The binder covered a surface of a Nocardiaceae PaaI family thioesterase made up of one face of a helix, the exposed edge of a β-strand and the loops around them. The effects described here come from computed structures and outcomes, and none was verified by measurement.

Target sequence: MRGVVQGGLIVAFADRALGSLALETTLTENMSTVQLNMSFVMPLRVGDFLIARPRVVRRTASLVFADTDLTADDHMIATATGVFKILARTPSAARRIEVLDNIGIPCR

Starting binder sequence: MSEEEKELLERIIKKMKKYIKEFRKEGFKPVGIFIIGAPEDDEEPQAFMIFGFKNKDGKLTFLANPGWEEELQEILEELAEEQ

Computed backbone of the complex, before any changes:
């Protein structure tokens, strides 16, 4: 019989998936997890594939709210919601784009 | 490796290839491999290798199967060469 995957690894999977979405959506280099909420519905067994397709629920200037289902073979294993803080670090390219937008010139 | 473990591994590889083909049909391409492991003082520490995919619209999909990281990484590398 195949063993059950530890819940902490499923939490880490969810945090990575939601955090990666937060970074991608904001085009930032850094953010931190403020909150991660998990609801475990069914056990995940070794040999099953866990899949997440995270989505942004809401984005503000400093926060990303995201959630995802965590599924195996189209069965619900868990749900996750997260809140991520965008760390205020501006790349040089982003600063130049902001300056051009302020004077109405499209960035390249 | 026991006969049961060989059969499990074969099923895992076949299923991973099926998922990756499905993701590619949806326009997803691999963008990263993330390793999550919290070694325990037990006999079988668990590590989690997470494969990330992104499509042209910026949507993300993640896939993981604990316990078979080397085999899954090889499959992902083969698919990345197809571009």
């Amino acid at each position: 019989m195949r063993g059950v995957v530890q819940g902490g690894l499923i939490v880490a999977f969810a945090d990575r998936a939601l955090g990666s979405l937060a970074l991608e959506t904001t085009l930032t280099e850094n953010m931190s997890t403020v909150q991660l909420n998990m609801s475990f519905v069914m056990p995940l067994r070794v040999g099953d594939f866990l899949i997440a397709r995270p989505r942004v629920v809401r984005r503000t200037a400093s926060l990303v709210f995201a959630d995802t289902d965590l599924t195996a073979d189209d069965h619900m294993i868990a749900t996750a919601t997260g809140v991520f803080k965008i760390l205020a670090r501006t790349p040089s390219a982003a600063r130049r784009i902001e300056v051009l937008d302020n004077i109405g010139i499209p960035c390249r | 490796m026991s006969e049961e473990e060989k059969e499990l591994l074969e099923r895992i590889i076949k299923k991973m290839k099926k998922y990756i083909k499905e993701f590619r049909k949806e326009g997803f391409k691999p963008v990263g491999i993330f390793i999550i492991g919290a070694p325990e003082d037990d006999e079988e520490p668990q590590a989690f290798m997470i494969f990330g995919f992104k499509n042209k619209d910026g949507k993300l999909t993640f896939l993981a199967n604990p316990g078979w990281e080397e085999e899954l990484q090889e499959i992902l590398e083969e698919l990345a060469e197809e571009q």

The starting design, an 83-residue minibinder, paired its third strand with the target's strand at Leu50 and Ala52. Its sheet faced the target helix from Leu9 to Glu24, while its first helix lay over the target's Phe49 and Ile51. Each variant was compared with the baseline, the best design up to that point.

## Variant 1: L60N/L72I

L60N/L72I was predicted to destabilize the complex. In the baseline, Leu60 on the binder's third strand rested against target Ser20 and Leu21, and Leu72 on its second helix touched target Phe49. The variant could not be placed reliably, so its contacts were unknown. A polar asparagine may have suited the Leu21 patch poorly, or β-branched isoleucine may have disturbed the helix. Neither mutation was kept.

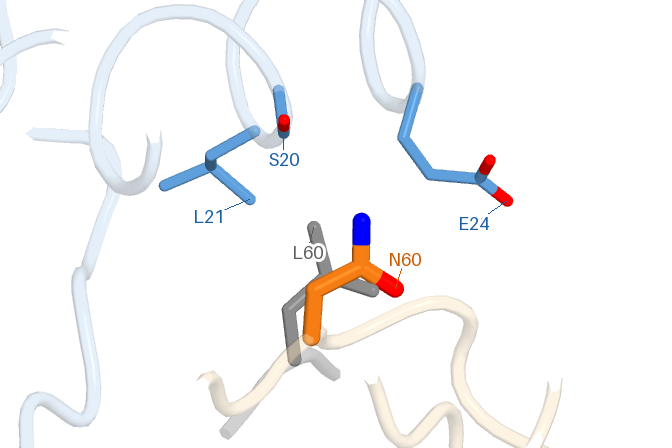
L60N overlaid on the earlier pose near target Ser20, Leu21 and Glu24, with the old side chain gray, the new one orange and target residues blue. The close-ups each come from a single predicted structure, whose polar contacts are dashed; the text goes by what most predictions agree on, which may be fewer bonds.

## Variant 2: F28V

With F28V, the binder was expected to hold the target more loosely. Phe28, in a binder loop, had only grazed target Arg53, and the valine variant found no dependable pose. So marginal a contact did not explain the loss, though the ring may have supported the binder's own fold. Phe28 stayed.

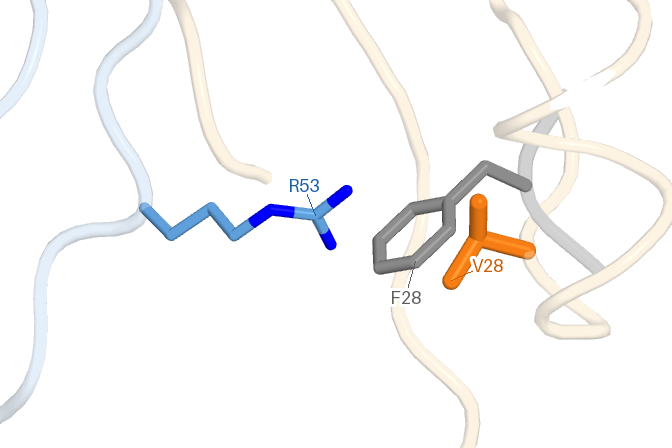
F28V overlaid on the earlier pose beside target Arg53.

## Variant 3: I50M/A64V

Where I50M/A64V was made, predicted affinity fell sharply. Ile50 on the binder's second strand had lain against target Phe13 and Arg16. Binder Ala64, on the third strand, also touched Phe13 and shared a backbone hydrogen bond with target Leu50. The variant's position on the target was uncertain. Valine may have crowded the paired strands, but methionine could also have been responsible, and both were dropped.

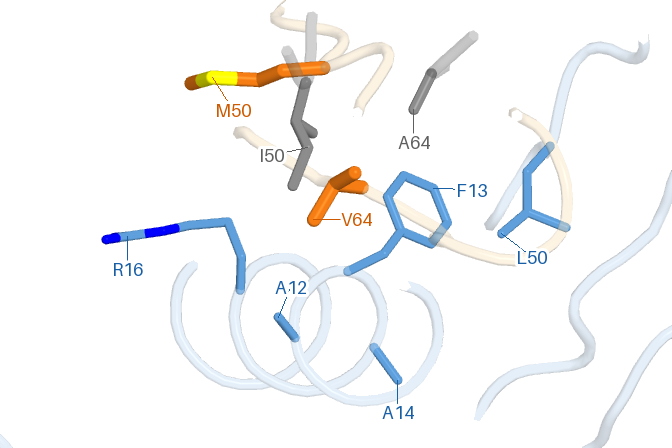
I50M and A64V overlaid on the earlier pose around target Phe13, Arg16 and Leu50.

## Variant 4: A64G

A64G came out as a predicted improvement on the baseline. Binder Gly64 gave up the alanine's contact with target Phe13 but kept the backbone bond to target Leu50, and binder Phe48 now reached target Leu44. Removing a methyl group probably let the sheet settle against the target, which suggested that space at position 64 was tight. This became the baseline.

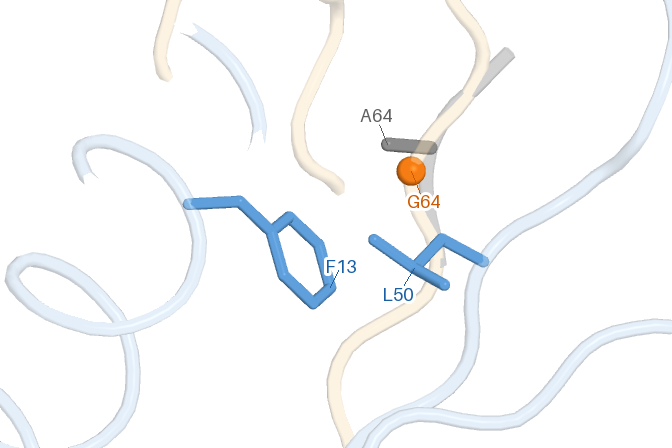
A64G near target Phe13 and Leu50, with the old binder overlaid on the new pose.

## Variant 5: G52K

G52K stabilized the modelled complex. Gly52 on the binder's second strand had made no lasting contact, whereas lysine hydrogen-bonded to target Ser20 and lay along target Glu24, forming a salt bridge. Binder Lys54 lost its packing against Glu24, and binder Asn65 its bond to the target's Asp48 backbone. Pairing a long, positive side chain with the acidic end of the helix apparently outweighed those losses, and Lys52 was carried forward.

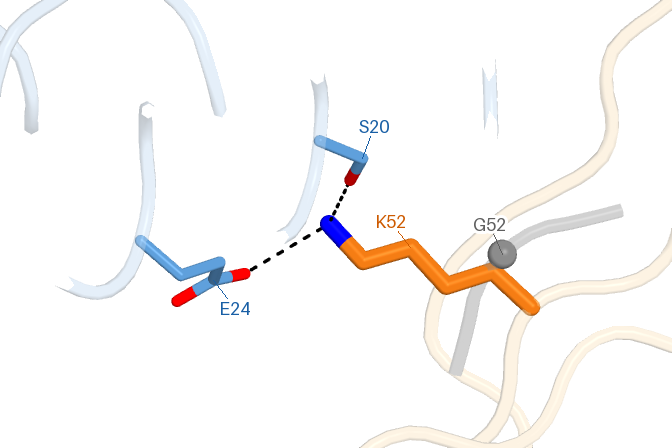
G52K beside target Ser20 and Glu24.

## Variant 6: F62K

With F62K in place, the binder was predicted to bind far more loosely. Phe62, on the binder's third strand, had sat among target Phe13, Ala17, Ser20 and Pro54, with its backbone bonded to target Ala52. No trustworthy pose emerged for the lysine variant. A flexible, charged chain was probably a poor substitute for a ring in this largely nonpolar hollow, and Phe62 was retained.

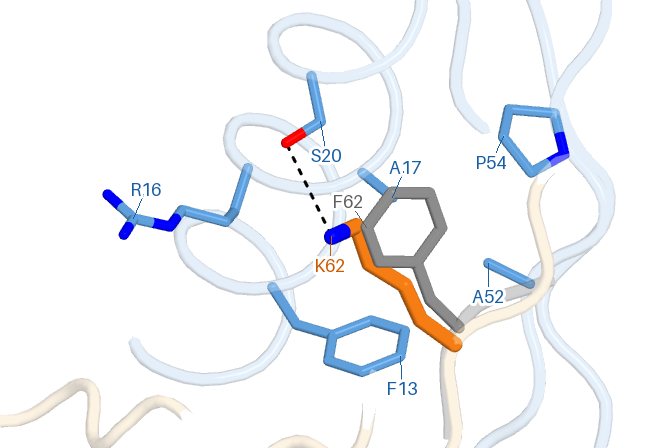
F62K among target Phe13, Ala17, Ser20, Ala52 and Pro54.

## Variant 7: K54R/F62V/G64W

K54R/F62V/G64W brought a large drop in computed affinity. Binder Arg54 preserved the salt bridge to target Glu24. Binder Val62 still touched target Phe13 and Ala17 but fell short of Ser20 and Pro54, while Trp64 pressed against target Leu9, Ile10, Phe13 and Leu50. The pose shifted, and binder Phe48 lost target Phe13 and Leu44.

An underfilled hollow at 62 and excess bulk at 64 would both fit the earlier variants, although the effects could not be separated. The baseline stood.

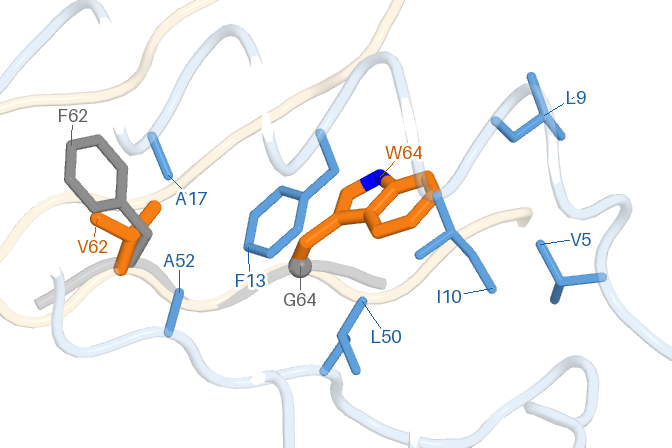
F62V and G64W near target Leu9, Ile10, Phe13, Ala17, Leu50 and Ala52.

## Variant 8: P66A

P66A registered as a predicted gain over the baseline. At the end of the binder's third strand, alanine kept the proline's contact with target Val5 and added a backbone hydrogen bond to target Gly47. Binder Asn65 bonded to the backbone of target Gly47 and Asp48, while Lys52 lost its bond to target Ser20. Proline lacks an amide hydrogen, so replacing it plausibly allowed the strand pairing to extend. Ala66 joined the baseline.

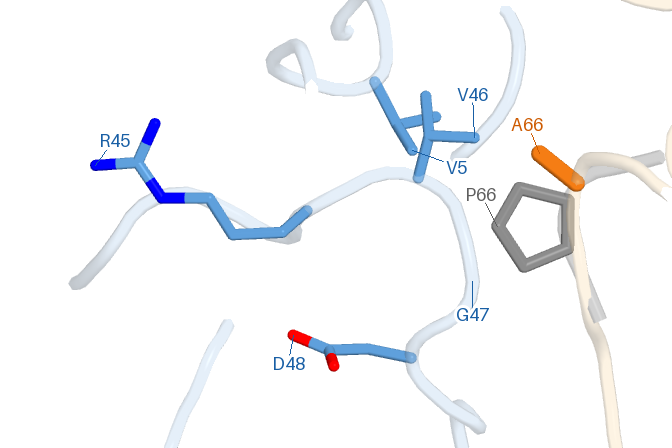
P66A beside target Val5, Val46, Gly47 and Asp48.

## Variant 9: Q46E/T61V

Q46E/T61V left the computed stability of the complex about the same. Gln46, in a binder loop, had no consistent contact in this baseline, and glutamate brushed target Leu9. On the binder's third strand, Val61 leaned on target Arg53 as the similarly shaped threonine had. The pair was not adopted.

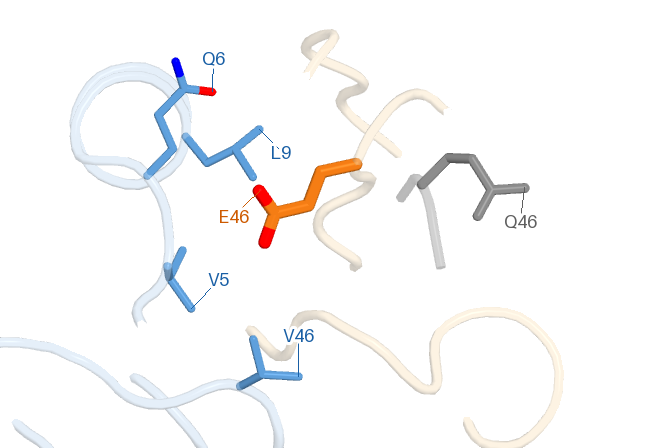
Q46E near target Val5, Gln6, Leu9 and Val46.

## Variant 10: Q46E

Carrying Q46E alone, the binder was expected to bind much as before. The glutamate hydrogen-bonded to target Gln6, where glutamine had held nothing steadily. Binder Lys54 and Leu60 gained contacts with target Glu24 and Ser20, respectively, but binder Tyr19 lost its bond to target Asp73. A polar bond in an exposed loop competes with water and may have been worth little. Gln46 remained.

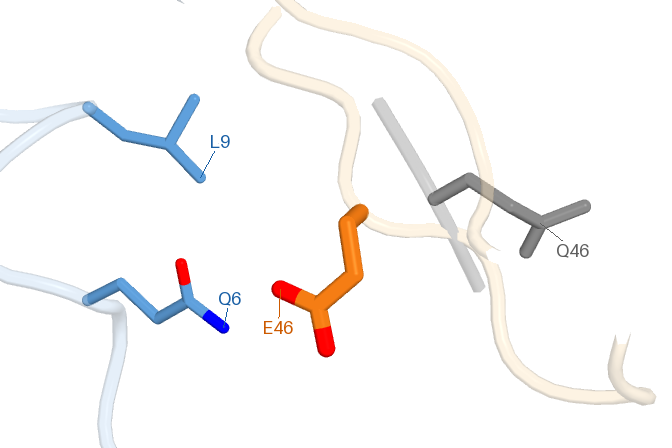
Q46E beside target Gln6 and Leu9.

## Variant 11: L8F

Predicted affinity was preserved with L8F. Leu8 on the binder's first helix touched target Arg2, and the larger ring reached target Gly47 as well. Meanwhile, binder Asn65 lost its packing against Gly47 and binder Leu72 lost target Phe49. Gains and losses seemed to cancel, and the baseline was unchanged.

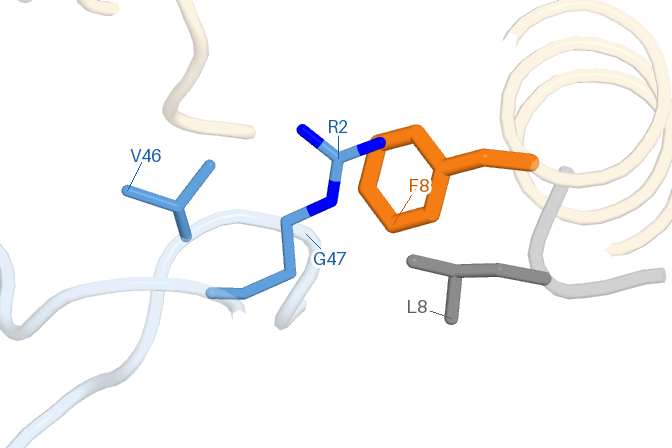
L8F near target Arg2, Val46 and Gly47.

## Variant 12: L60P

L60P was a predicted step back from the baseline. Binder Leu60 had spanned target Leu21 and Glu24, but proline reached only Leu21. Binder Lys52 regained its bond to target Ser20, while Asn65 and Leu72 lost packing against target Gly47 and Phe49. Proline is shorter and fits strands poorly. Together with the earlier asparagine variant, this suggested that a full-sized hydrophobic side chain suited the position, so Leu60 was kept.

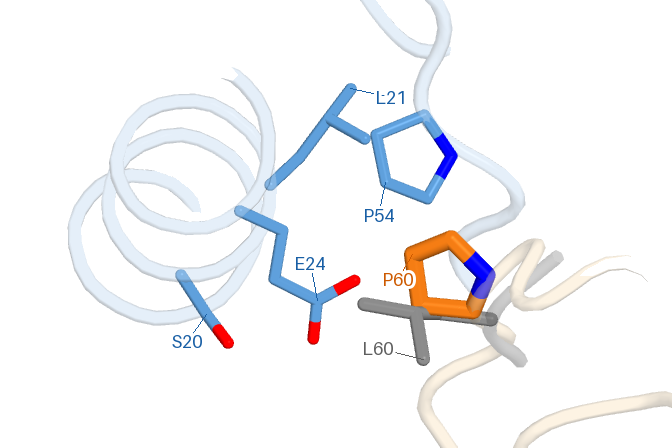
L60P near target Ser20, Leu21, Glu24 and Pro54.

## Variant 13: L8F/F34E/F48M

L8F/F34E/F48M was computed to stabilize the complex. On the binder's first strand, Glu34 stayed against target Arg16, as phenylalanine had, and added a salt bridge. On the second strand, Met48 kept target Leu9 and Phe13 but gave up Val5, Leu44 and Leu50. Binder Phe8 touched target Arg2 like the leucine before it, and the losses at binder Asn65 and Leu72 seen with L8F recurred.

Since L8F alone had been neutral, the new charge pair or the more pliable methionine seemed likelier causes, but neither was isolated. All three were carried forward.

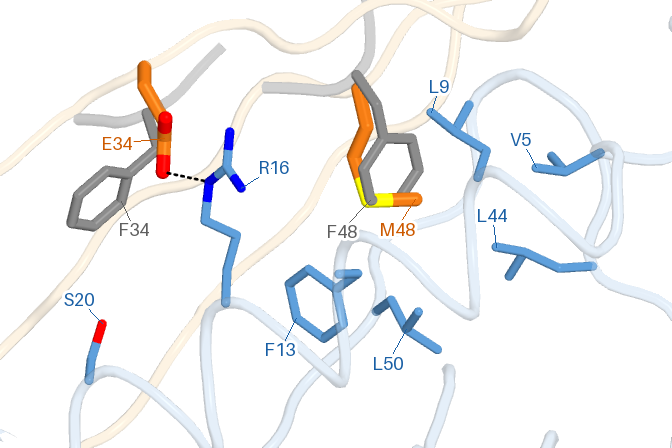
F34E and F48M near target Val5, Leu9, Phe13, Arg16, Leu44 and Leu50.

## Variant 14: Y19L

With Y19L, modelled binding was essentially unaltered. Tyr19 on the binder's first helix had covered target Phe49 and Ile51 and hydrogen-bonded to target Asp73, whereas leucine kept only Phe49. Small changes elsewhere, including renewed contact between binder Lys54 and target Glu24, may have compensated. The hydroxyl appeared dispensable, but with no gain the baseline kept Tyr19.

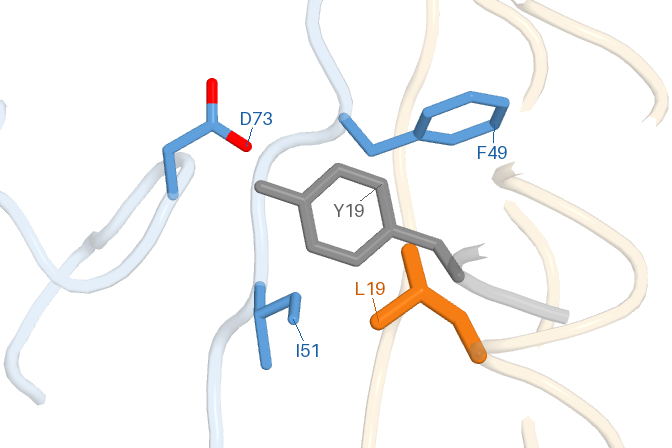
Y19L beside target Phe49, Ile51 and Asp73.

## Variant 15: K15R/W68T

Where K15R/W68T was introduced, predicted affinity climbed. Arg15 on the binder's first helix retained the lysine's contact with target Phe49 and salt bridge to target Asp73, and added a hydrogen bond to the target's Gly47 backbone. In a binder loop, Thr68 gave up the tryptophan's contact with target Val46. Binder Phe8 now reached Val46 and Gly47, while binder Asn65 and Ala66 lost their bonds to Gly47.

Arginine's branched tip can serve several partners, and removing tryptophan may have made room for Phe8, so the credit could not be assigned. The pair entered the baseline.

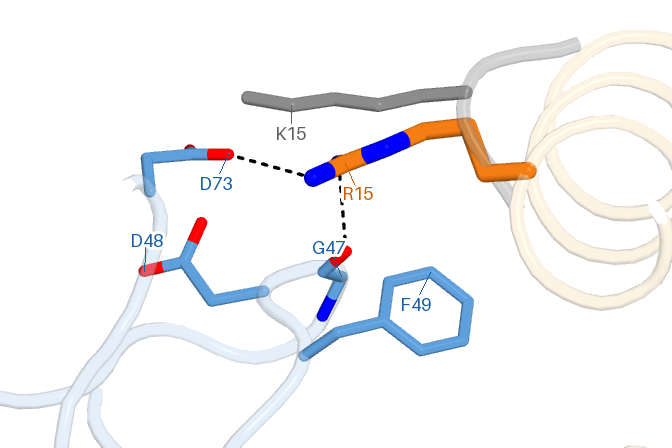
K15R among target Gly47, Asp48, Phe49 and Asp73.

## Variant 16: Q46E

On this baseline, Q46E again made no clear predicted difference. Binder Gln46 now bonded to the backbone of target Val4 and Gln6 and lay against Val5 and Gln6, while glutamate only skimmed Gln6 and Leu9. The backbone of binder Glu43 and Pro45 picked up bonds to target Gln6, suggesting a loop with interchangeable arrangements. The mutation was set aside.

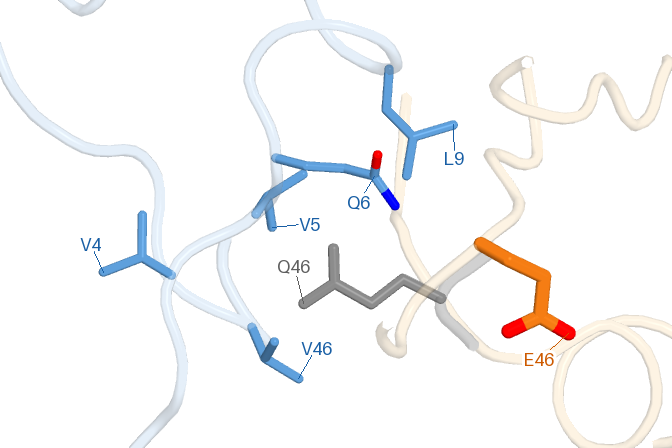
Q46E near target Val4, Val5, Gln6 and Leu9.

## Variant 17: T61V

T61V left the modelled complex about as stable as before. Both side chains at binder position 61 rested against target Arg53, and no other contact changed. Shape seemed to matter more there than the hydroxyl. Thr61 stayed.

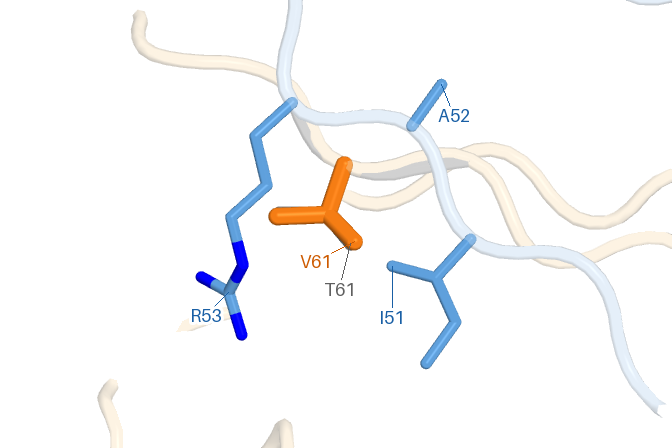
T61V near target Ile51, Ala52 and Arg53.

## Variant 18: T68S

With T68S, the binder was predicted to hold the target as before. Neither residue in this binder loop made a lasting contact, although binder Leu60 lost its touch on target Ser20. Either small polar side chain seemed tolerated, and the baseline was retained.

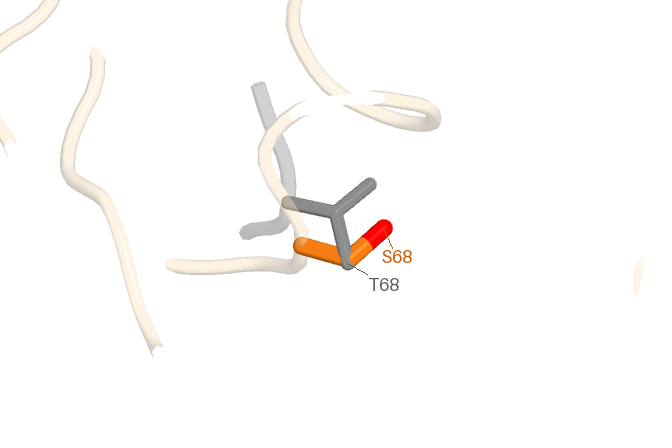
T68S, with no target residue close enough to be drawn.

## The resulting design

The best design was variant 15, carrying L8F/K15R/F34E/F48M/G52K/A64G/P66A/W68T. It was predicted to bind far better than the starting design, with a confidently modelled interface.

Final binder sequence: MSEEEKEFLERIIKRMKKYIKEFRKEGFKPVGIEIIGAPEDDEEPQAMMIFKFKNKDGKLTFLGNAGTEEELQEILEELAEEQ

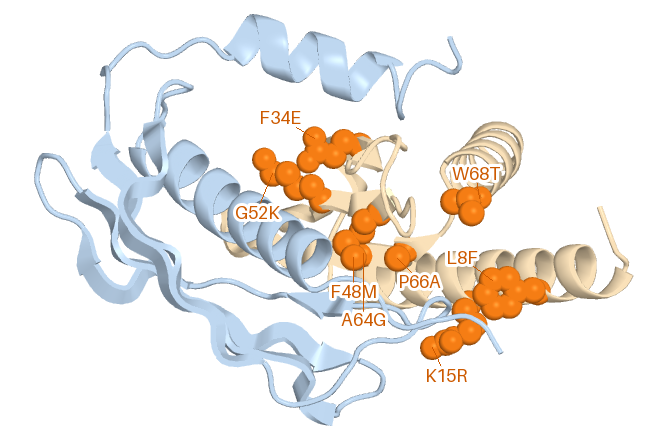
The whole final complex, with the target pale blue, the binder pale orange and side chains that differ from the start as orange spheres.

## What the predictions favored

The predictions favored a binder strand paired with target Leu50 and Ala52, with an aromatic ring at binder position 62 filling the hollow by target Phe13, Ala17 and Pro54. Glycine suited position 64, leucine suited 60, and alanine did better than proline at 66. Binder Met48 and Ile50 covered target Phe13, while Ile12, Met16, Tyr19, Phe23 and Leu63 formed a largely hydrophobic cover over target Phe49 and Ile51.

Around this core, the favored designs matched the target's charges. Binder Lys52 and Lys54 faced target Glu24, binder Glu34 faced target Arg16, and binder Arg15 faced target Asp73. Of these, only Lys52 was shown to help on its own. The substitutions tried at binder positions 19, 46 and 61, and serine for threonine at 68, made little difference.

The predictions argued against a charged or smaller residue at binder position 62, added bulk at 64, and asparagine or proline at 60, although several of these were seen only in combination. They also disfavored shrinking binder Phe28, despite its slight contact with the target.